# Shaping a minibinder against a bacterial HEPN domain-containing protein

Target, a bacterial HEPN domain-containing protein: MDEKIRYWVDIAEYDLATAEAMLKAERYLYVGFMCHQAIEKILKAHYQLMKGKMPPKTHNILFLLKETALFDSLSGQQKAFMEMLLPMNIETRYPEYRDRLFKSLDREKCSKILHETREMHAWIKEKLKEKQDVMQAQPKMS

Starting minibinder: DEDEDEDEEDEEIDEEIQELYDEKDKIAEDFIKRNKNSGNPKPDPKEVIQSPARILEKIEKIIEKRNQ

The predicted pose of the binder on its target:
């Protein structure tokens, strides 16, 4: 595994572990921030694999989904989840929607967000592994 | 040159917030480096609440100021 891809994967897992800790500490705003970070980082790992270069400075996870060719593979539920995560990015242009979302966060909603984040992270990581296996498959011995 | 990149898609990046993102990632990097001999290290939840939480509090305060 490329060290740069491993870097993004490791950071994504650190961010996900942080989100779990924030949920246990009942810091619900921080659960949202860290879930968004975890997804961004695992998508950047996929970007690094697909493009062979450093991902751009972006927090737009829909852009990253398209650049990694994962967008069309998402279910409708997955797309809705990713759109709900978007405003949890600090630099969102939609502060009014973000404020409503953050004010609505409680333990139950954050637990659901974290669960869906874990599932999305695992799904993206599985796609990363599949792509790595295909790319490592040099012309096979025949 | 600045006109080339002044479009709204890049969103003006707040340097204070970007520094805080970098600081959070640095904490993760330092943890990973210190624990690379441990196989698959995961941070202790109590540890992440103490360190990344301070960074997140700073970010939260900047967001509050921006929304006013």
């Amino acid at each position: 595994m490329d060290e740069k891809i491993r870097y993004w994967v490791d950071i994504a897992e650190y961010d996900l572990a942080t989100a779990e800790a924030m949920l246990k500490a009942e810091r619900y705003l921080y659960v949202g921030f860290m879930c968004h970070q975890a997804i961004e980082k695992i998508l950047k790992a996929h970007y690094q694999l697909m493009k062979g270069k450093m991902p751009p400075k972006t927090h737009n996870i829909l852009f990253l989904l398209k650049e990694t060719a994962l967008f069309d593979s998402l279910s409708g539920q997955q797309k809705a989840f990713m759109e709900m995560l978007l405003p949890m990015n600090i630099e969102t242009r939609y502060p009014e929607y973000r404020d409503r979302l953050f004010k609505s966060l409680d333990r139950e909603k954050c637990s659901k967000i974290l669960h869906e984040t874990r599932e999305m992270h695992a799904w993206i990581k599985e796609k990363l592994k599949e792509k790595q296996d295909v790319m490592q498959a040099q012309p096979k011995m025949s | 040159d600045e006109d080339e990149d002044e479009d709204e898609e890049d969103e003006e990046i707040d340097e204070e917030i970007q520094e805080l993102y970098d600081e959070k990632d640095k904490i993760a990097e330092d943890f990973i480096k210190r624990n690379k001999n441990s196989g698959n290290p995961k941070p202790d939840p109590k540890e992440v609440i103490q360190s990344p939480a301070r960074i997140l509090e700073k970010i939260e305060k900047i967001i509050e100021k921006r929304n006013q």

Every structure and binding outcome here is a computational prediction, and none has been measured in an experiment.

## Along the two helices

In round 1, Tyr21→Arg + Ile63→Val, compared with the starting design, is predicted to preserve affinity. In helix 1, Arg21 keeps the tyrosine's hydrogen bond to target Asn89 and adds a salt bridge to Glu91, but gives up packing on Gln37 and Ile90. In helix 2, Val63 still touches target Ile90. The start remains the incumbent, the best design so far.

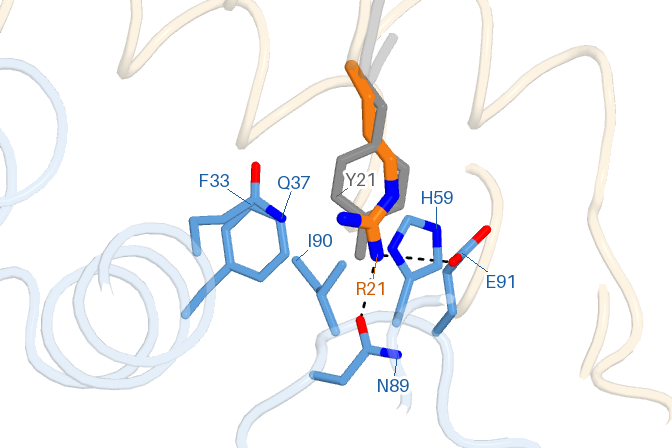
Tyr21→Arg near target Asn89, Ile90 and Glu91, with the old side chain gray, the new one orange and target residues blue. In every panel, a dashed line is a polar contact in that particular model; some don't hold up in repeat predictions, and the text doesn't count them.

Engineered into the incumbent in round 2, Glu29→Met + Asp44→Pro loosens predicted binding. Met29 rests on target Tyr7 but loses glutamate's hydrogen bond. In the connecting loop, Pro44 takes over target Tyr14 and Ala17 from binder Pro43, so these contacts merely change hands.

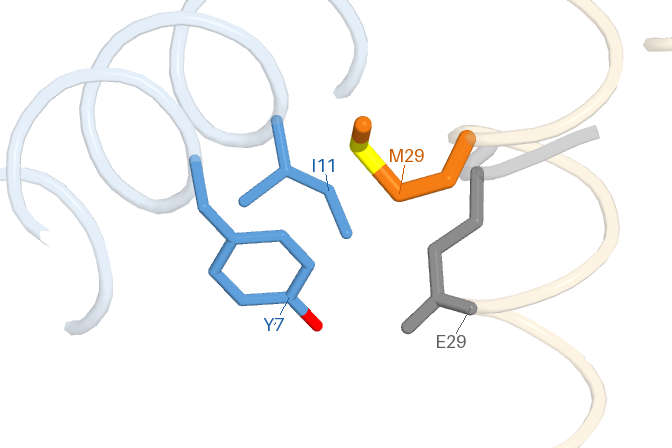
Glu29→Met beside target Tyr7 and Ile11.

For Pro52→Ile + Asn67→Asp, round 3 predicts a large increase in binding. Pro52 only grazed the target, whereas Ile52 packs against its Thr18 and Met22. At the end of helix 2, Asp67 trades a hydrogen bond to target Asp99 for packing on Pro95 and a salt bridge to Arg98. Fuller hydrophobic contact and complementary charge may both help. This design becomes the incumbent.

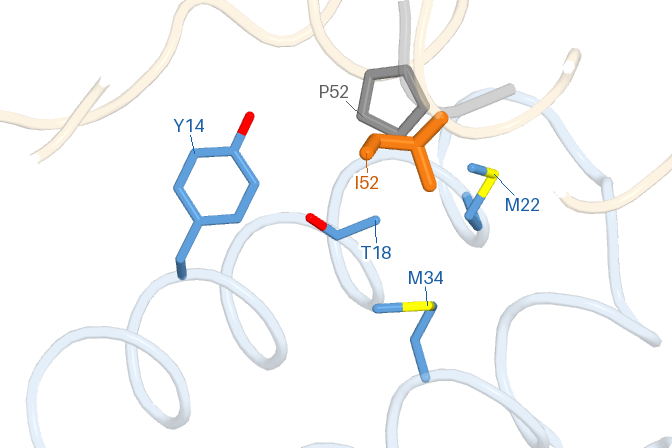
Pro52→Ile among target Tyr14, Thr18 and Met22.

## The middle of helix 1 and its surroundings

In round 4, Ala28→Trp + Arg66→Glu is predicted to reduce affinity relative to the new incumbent. Trp28 adds target Ile11 to alanine's contact with Tyr14, while position 66 stays peripheral. The binder shifts, suggesting that the bulky ring may not fit the original arrangement.

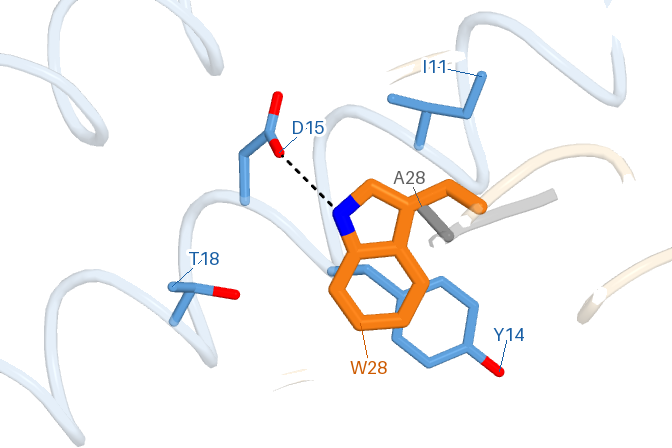
Ala28→Trp near target Ile11 and Tyr14.

Introducing Ala28→Leu + Asp67→Glu in round 5 greatly loosens modelled binding. Leu28 finds no partner beyond target Tyr14. Glu67 keeps the salt bridge to target Arg98, but the longer side chain also approaches the negatively charged Asp99. Crowding or repulsion could be responsible.

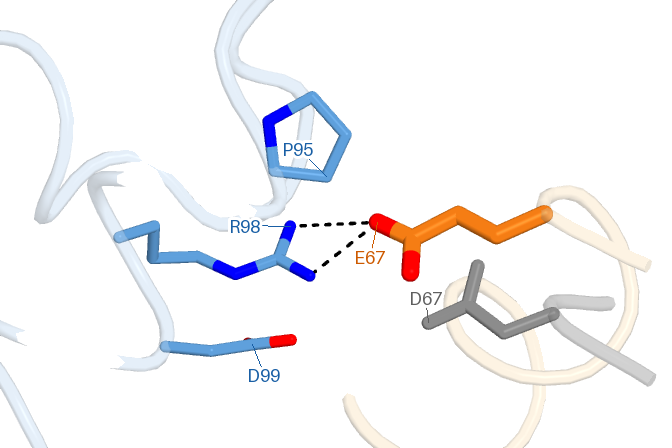
Asp67→Glu beside target Pro95, Arg98 and Asp99.

The computed effect of Ala28→Arg + Ile52→Asn in round 6 is a large decrease in binding. Arg28 forms a salt bridge with target Asp15 but nears the positive Lys41, and polar Asn52 gives up isoleucine's packing. The binder moves, and its Asp25 loses a salt bridge to Lys41. A new ion pair can carry costs elsewhere.

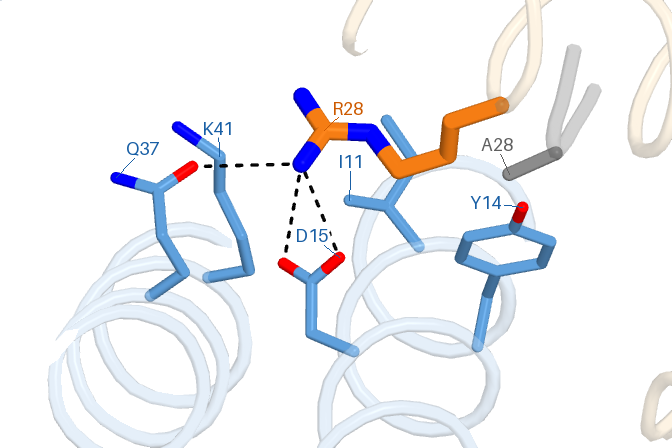
Ala28→Arg among target Tyr14, Asp15, Gln37 and Lys41.

In round 7, Tyr21→His + Ala28→Thr is expected to lower affinity. His21 hydrogen-bonds to target Glu91 instead of Asn89, Thr28 adds contact with Ile11, and the pose shifts. Each of these larger residues at position 28 accompanies a predicted loss, which suggests limited room, although none is tested alone.

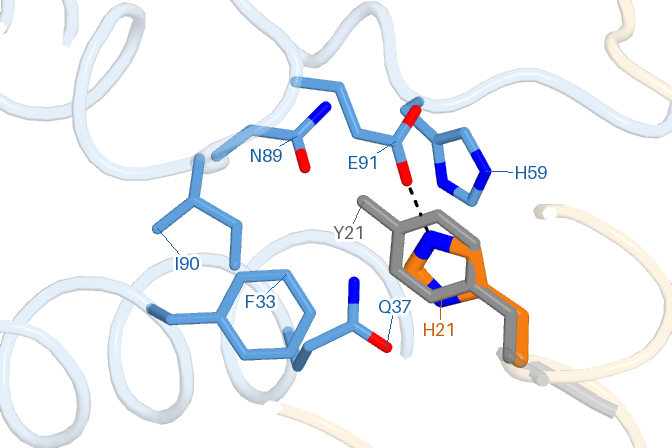
Tyr21→His near target Phe33, His59, Asn89 and Glu91.

## Helix ends, loops and the central face

Built into the incumbent in round 8, Ile32→Pro + Glu60→Ala sharply weakens predicted binding, and the model cannot place the binder reliably. Ile32 had covered target Asp10 and Ile11, while Glu60 packed on Leu29 and hydrogen-bonded to Tyr30. Proline may disrupt helix 1, and alanine's side chain cannot form that bond.

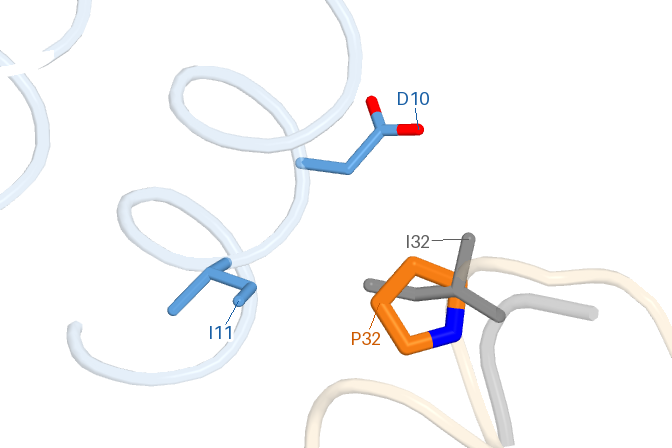
Ile32→Pro beside target Asp10 and Ile11.

For Glu6→Gln + Glu12→Phe, round 9 predicts essentially no change in binding. Neither new residue, near the binder's N-terminus, makes lasting contact with the target, so the aromatic ring has nothing to pack against. The incumbent stays.

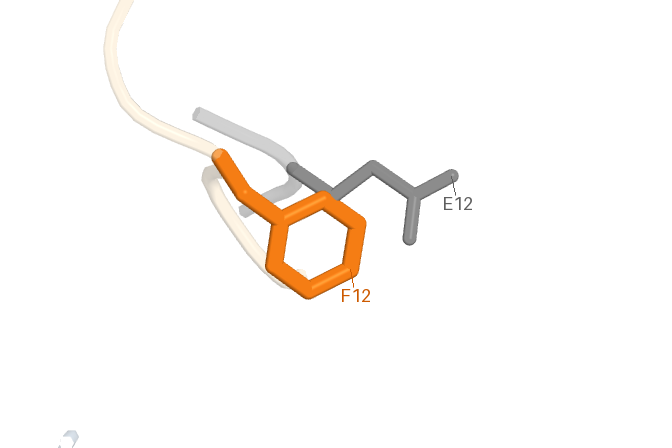
Glu12→Phe, with no target residue near enough to draw.

In round 10, Pro43→His + Glu57→Ser is predicted to reduce affinity. In the loop, His43 keeps target Tyr14 but loses Ala17. In helix 2, Ser57 offers a backbone hydrogen bond to target Tyr30, probably poor compensation for glutamate's packing there and its salt bridge to Arg27.

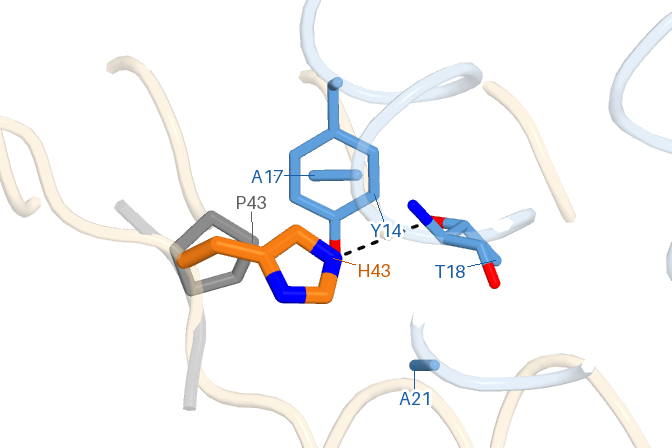
Pro43→His near target Tyr14 and Ala17.

Placed in the incumbent in round 11, Pro43→Thr + Val48→Leu greatly loosens computed binding. Thr43 only brushes target Ala17, and Leu48 packs on Tyr14 where valine met Thr18. Both replacements of Pro43 reduce its contacts, suggesting that its rigid ring suits this surface.

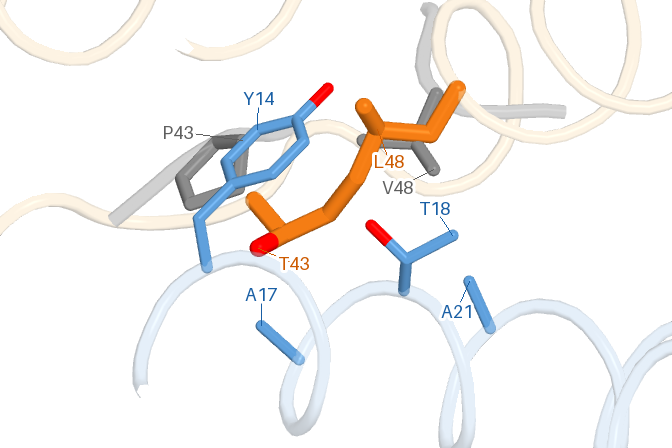
Val48→Leu + Pro43→Thr near target Tyr14, Ala17 and Thr18.

The predicted result of Leu56→Arg + Glu57→Asp in round 12 is a large drop in binding, with no dependable pose. Leu56 had nestled against target Tyr30, Phe33 and Met34, a hydrophobic patch where burying a charge is likely costly. The shorter Asp57 may also fall short of target Arg27.

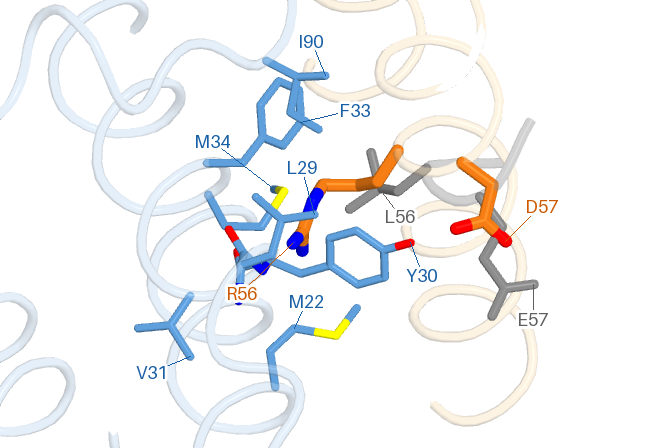
Leu56→Arg + Glu57→Asp overlaid on the earlier pose, near target Tyr30, Phe33 and Met34.

In round 13, Ile49→Trp + Asp67→Leu is expected to reduce affinity greatly. Trp49 keeps target Ala21 but swaps Met22 and Ala25 for Tyr14, Ala17 and Thr18, while binder Pro43 loses Tyr14. Leu67 still touches target Pro95 but cannot pair with Arg98. The ring may intrude on its neighbours, and the lost charge may add to the cost.

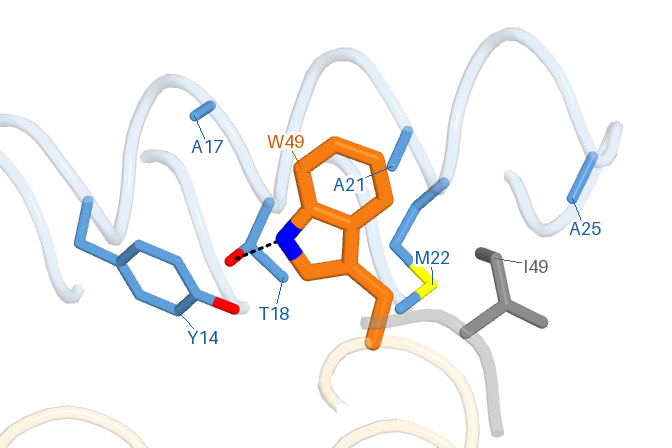
Ile49→Trp among target Tyr14, Thr18, Ala21 and Met22.

Added to the incumbent in round 14, Ile32→Val + Ile63→Val preserves modelled binding. Val32 keeps target Asp10, binder Ala28 picks up the released Ile11, and Val63 retains target Ile90 and Glu91. Both sites appear to tolerate one carbon fewer, but the incumbent stays.

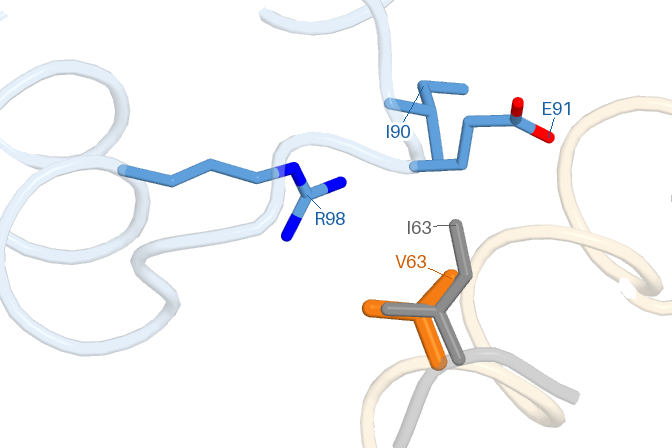
Ile63→Val beside target Ile90 and Glu91.

For Ile17→Val + Ala53→Asn, round 15 predicts a large decrease in binding and yields no trustworthy placement. Ile17, in helix 1, had packed on target Glu91, while Ala53, in helix 2, lay just at the edge of Met22, Arg27 and Tyr30. A larger polar group may not fit there, though these light contacts do not explain so large a loss.

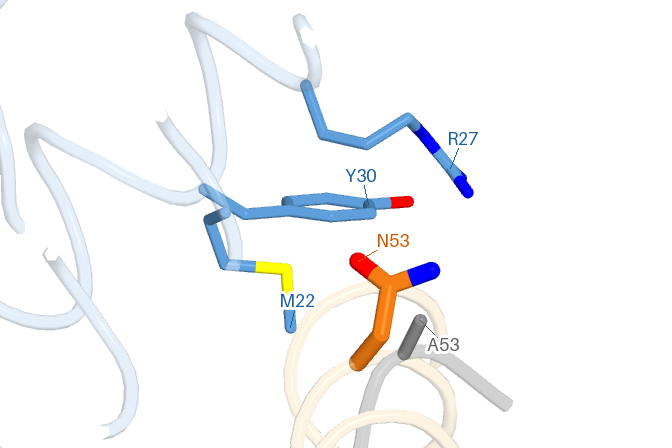
Ala53→Asn overlaid on the earlier pose, near target Met22, Arg27 and Tyr30.

## Around target Glu91, Tyr30 and Ala21

In round 16, Asp14→Gln + Tyr21→Arg is predicted to enhance affinity, and it becomes the incumbent. Arg21 retains target Phe33, His59 and Asn89, loses Gln37 and forms a salt bridge with Glu91. Gln14 makes no lasting contact but removes a negative charge near that same glutamate. Arg21 brought no predicted gain in round 1, so the benefit may depend on Gln14 or on the other differences between those designs.

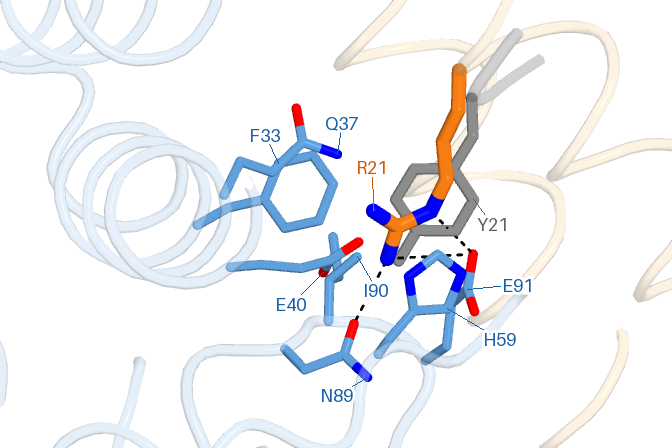
Tyr21→Arg among target Phe33, His59, Asn89 and Glu91.

Engineered into this incumbent in round 17, Glu2→Lys + Glu60→Leu loosens predicted binding. Position 2 has no stable target contact either way. Leu60 keeps target Leu29 but loses both the packing and the hydrogen bond with Tyr30, which is the likelier cause.

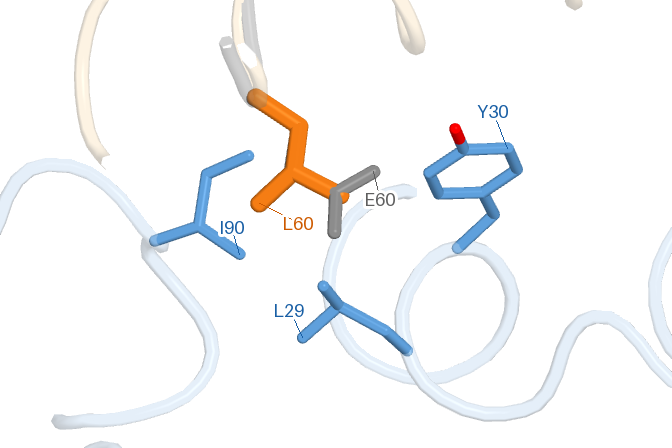
Glu60→Leu beside target Leu29 and Tyr30.

For Asp5→Ala + Ile49→Val, round 18 computes little change in binding. Position 5 remains off the interface. Val49 keeps target Ala21 and exchanges Thr18 for Met22 and Ala25, suggesting that either compact hydrophobic residue serves. The incumbent stays.

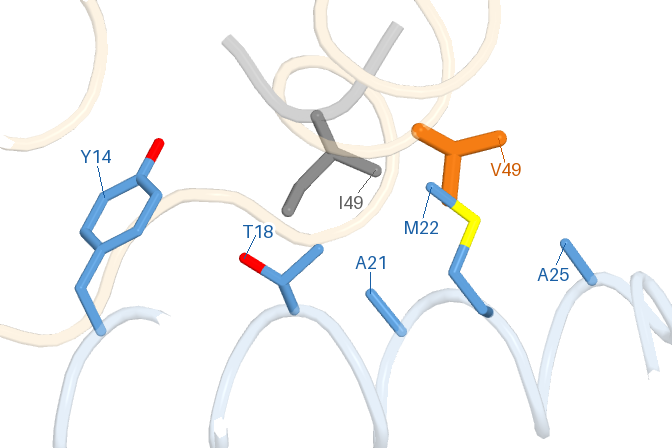
Ile49→Val near target Thr18, Ala21, Met22 and Ala25.

## What this target wants

The best design comes from round 16 and carries Asp14→Gln + Tyr21→Arg + Pro52→Ile + Asn67→Asp. It is predicted to bind far better than the start, with a confidently modelled interface.

Final minibinder: DEDEDEDEEDEEIQEEIQELRDEKDKIAEDFIKRNKNSGNPKPDPKEVIQSIARILEKIEKIIEKRDQ

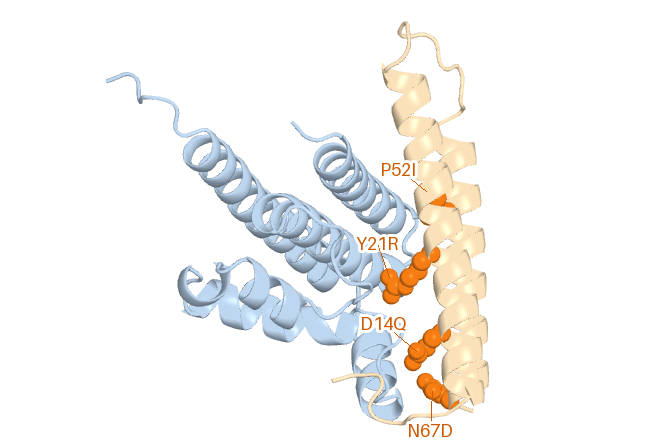
The final complex, with the target pale blue, the binder pale orange and side chains that differ from the start as orange spheres.

Because the mutations come in pairs, preferences at single positions are inferences. The predictions favor a hydrophobic face on helix 2: binder Leu56 against target Tyr30, Phe33 and Met34, and Ile49 and Ile52 along the helix bearing target Tyr14, Thr18 and Ala21. Valine is tolerated at binder positions 32, 49 and 63.

Around that face, they favor matched polar partners: binder Arg21 for target Asn89 and Glu91, with neutral Gln14 alongside, Glu60 for target Tyr30, and the short Asp67 for target Arg98. They also favor keeping binder Pro43, Glu57 and small alanines at 28 and 53.

Designs fare worse in the predictions when they add bulk at 28 or 49, put polar or charged groups at 52 or 56, place proline at 32, or remove the side-chain hydrogen bond at 60. The substitutions tried at binder positions 5, 6 and 12, away from the main interface, bring no predicted gain.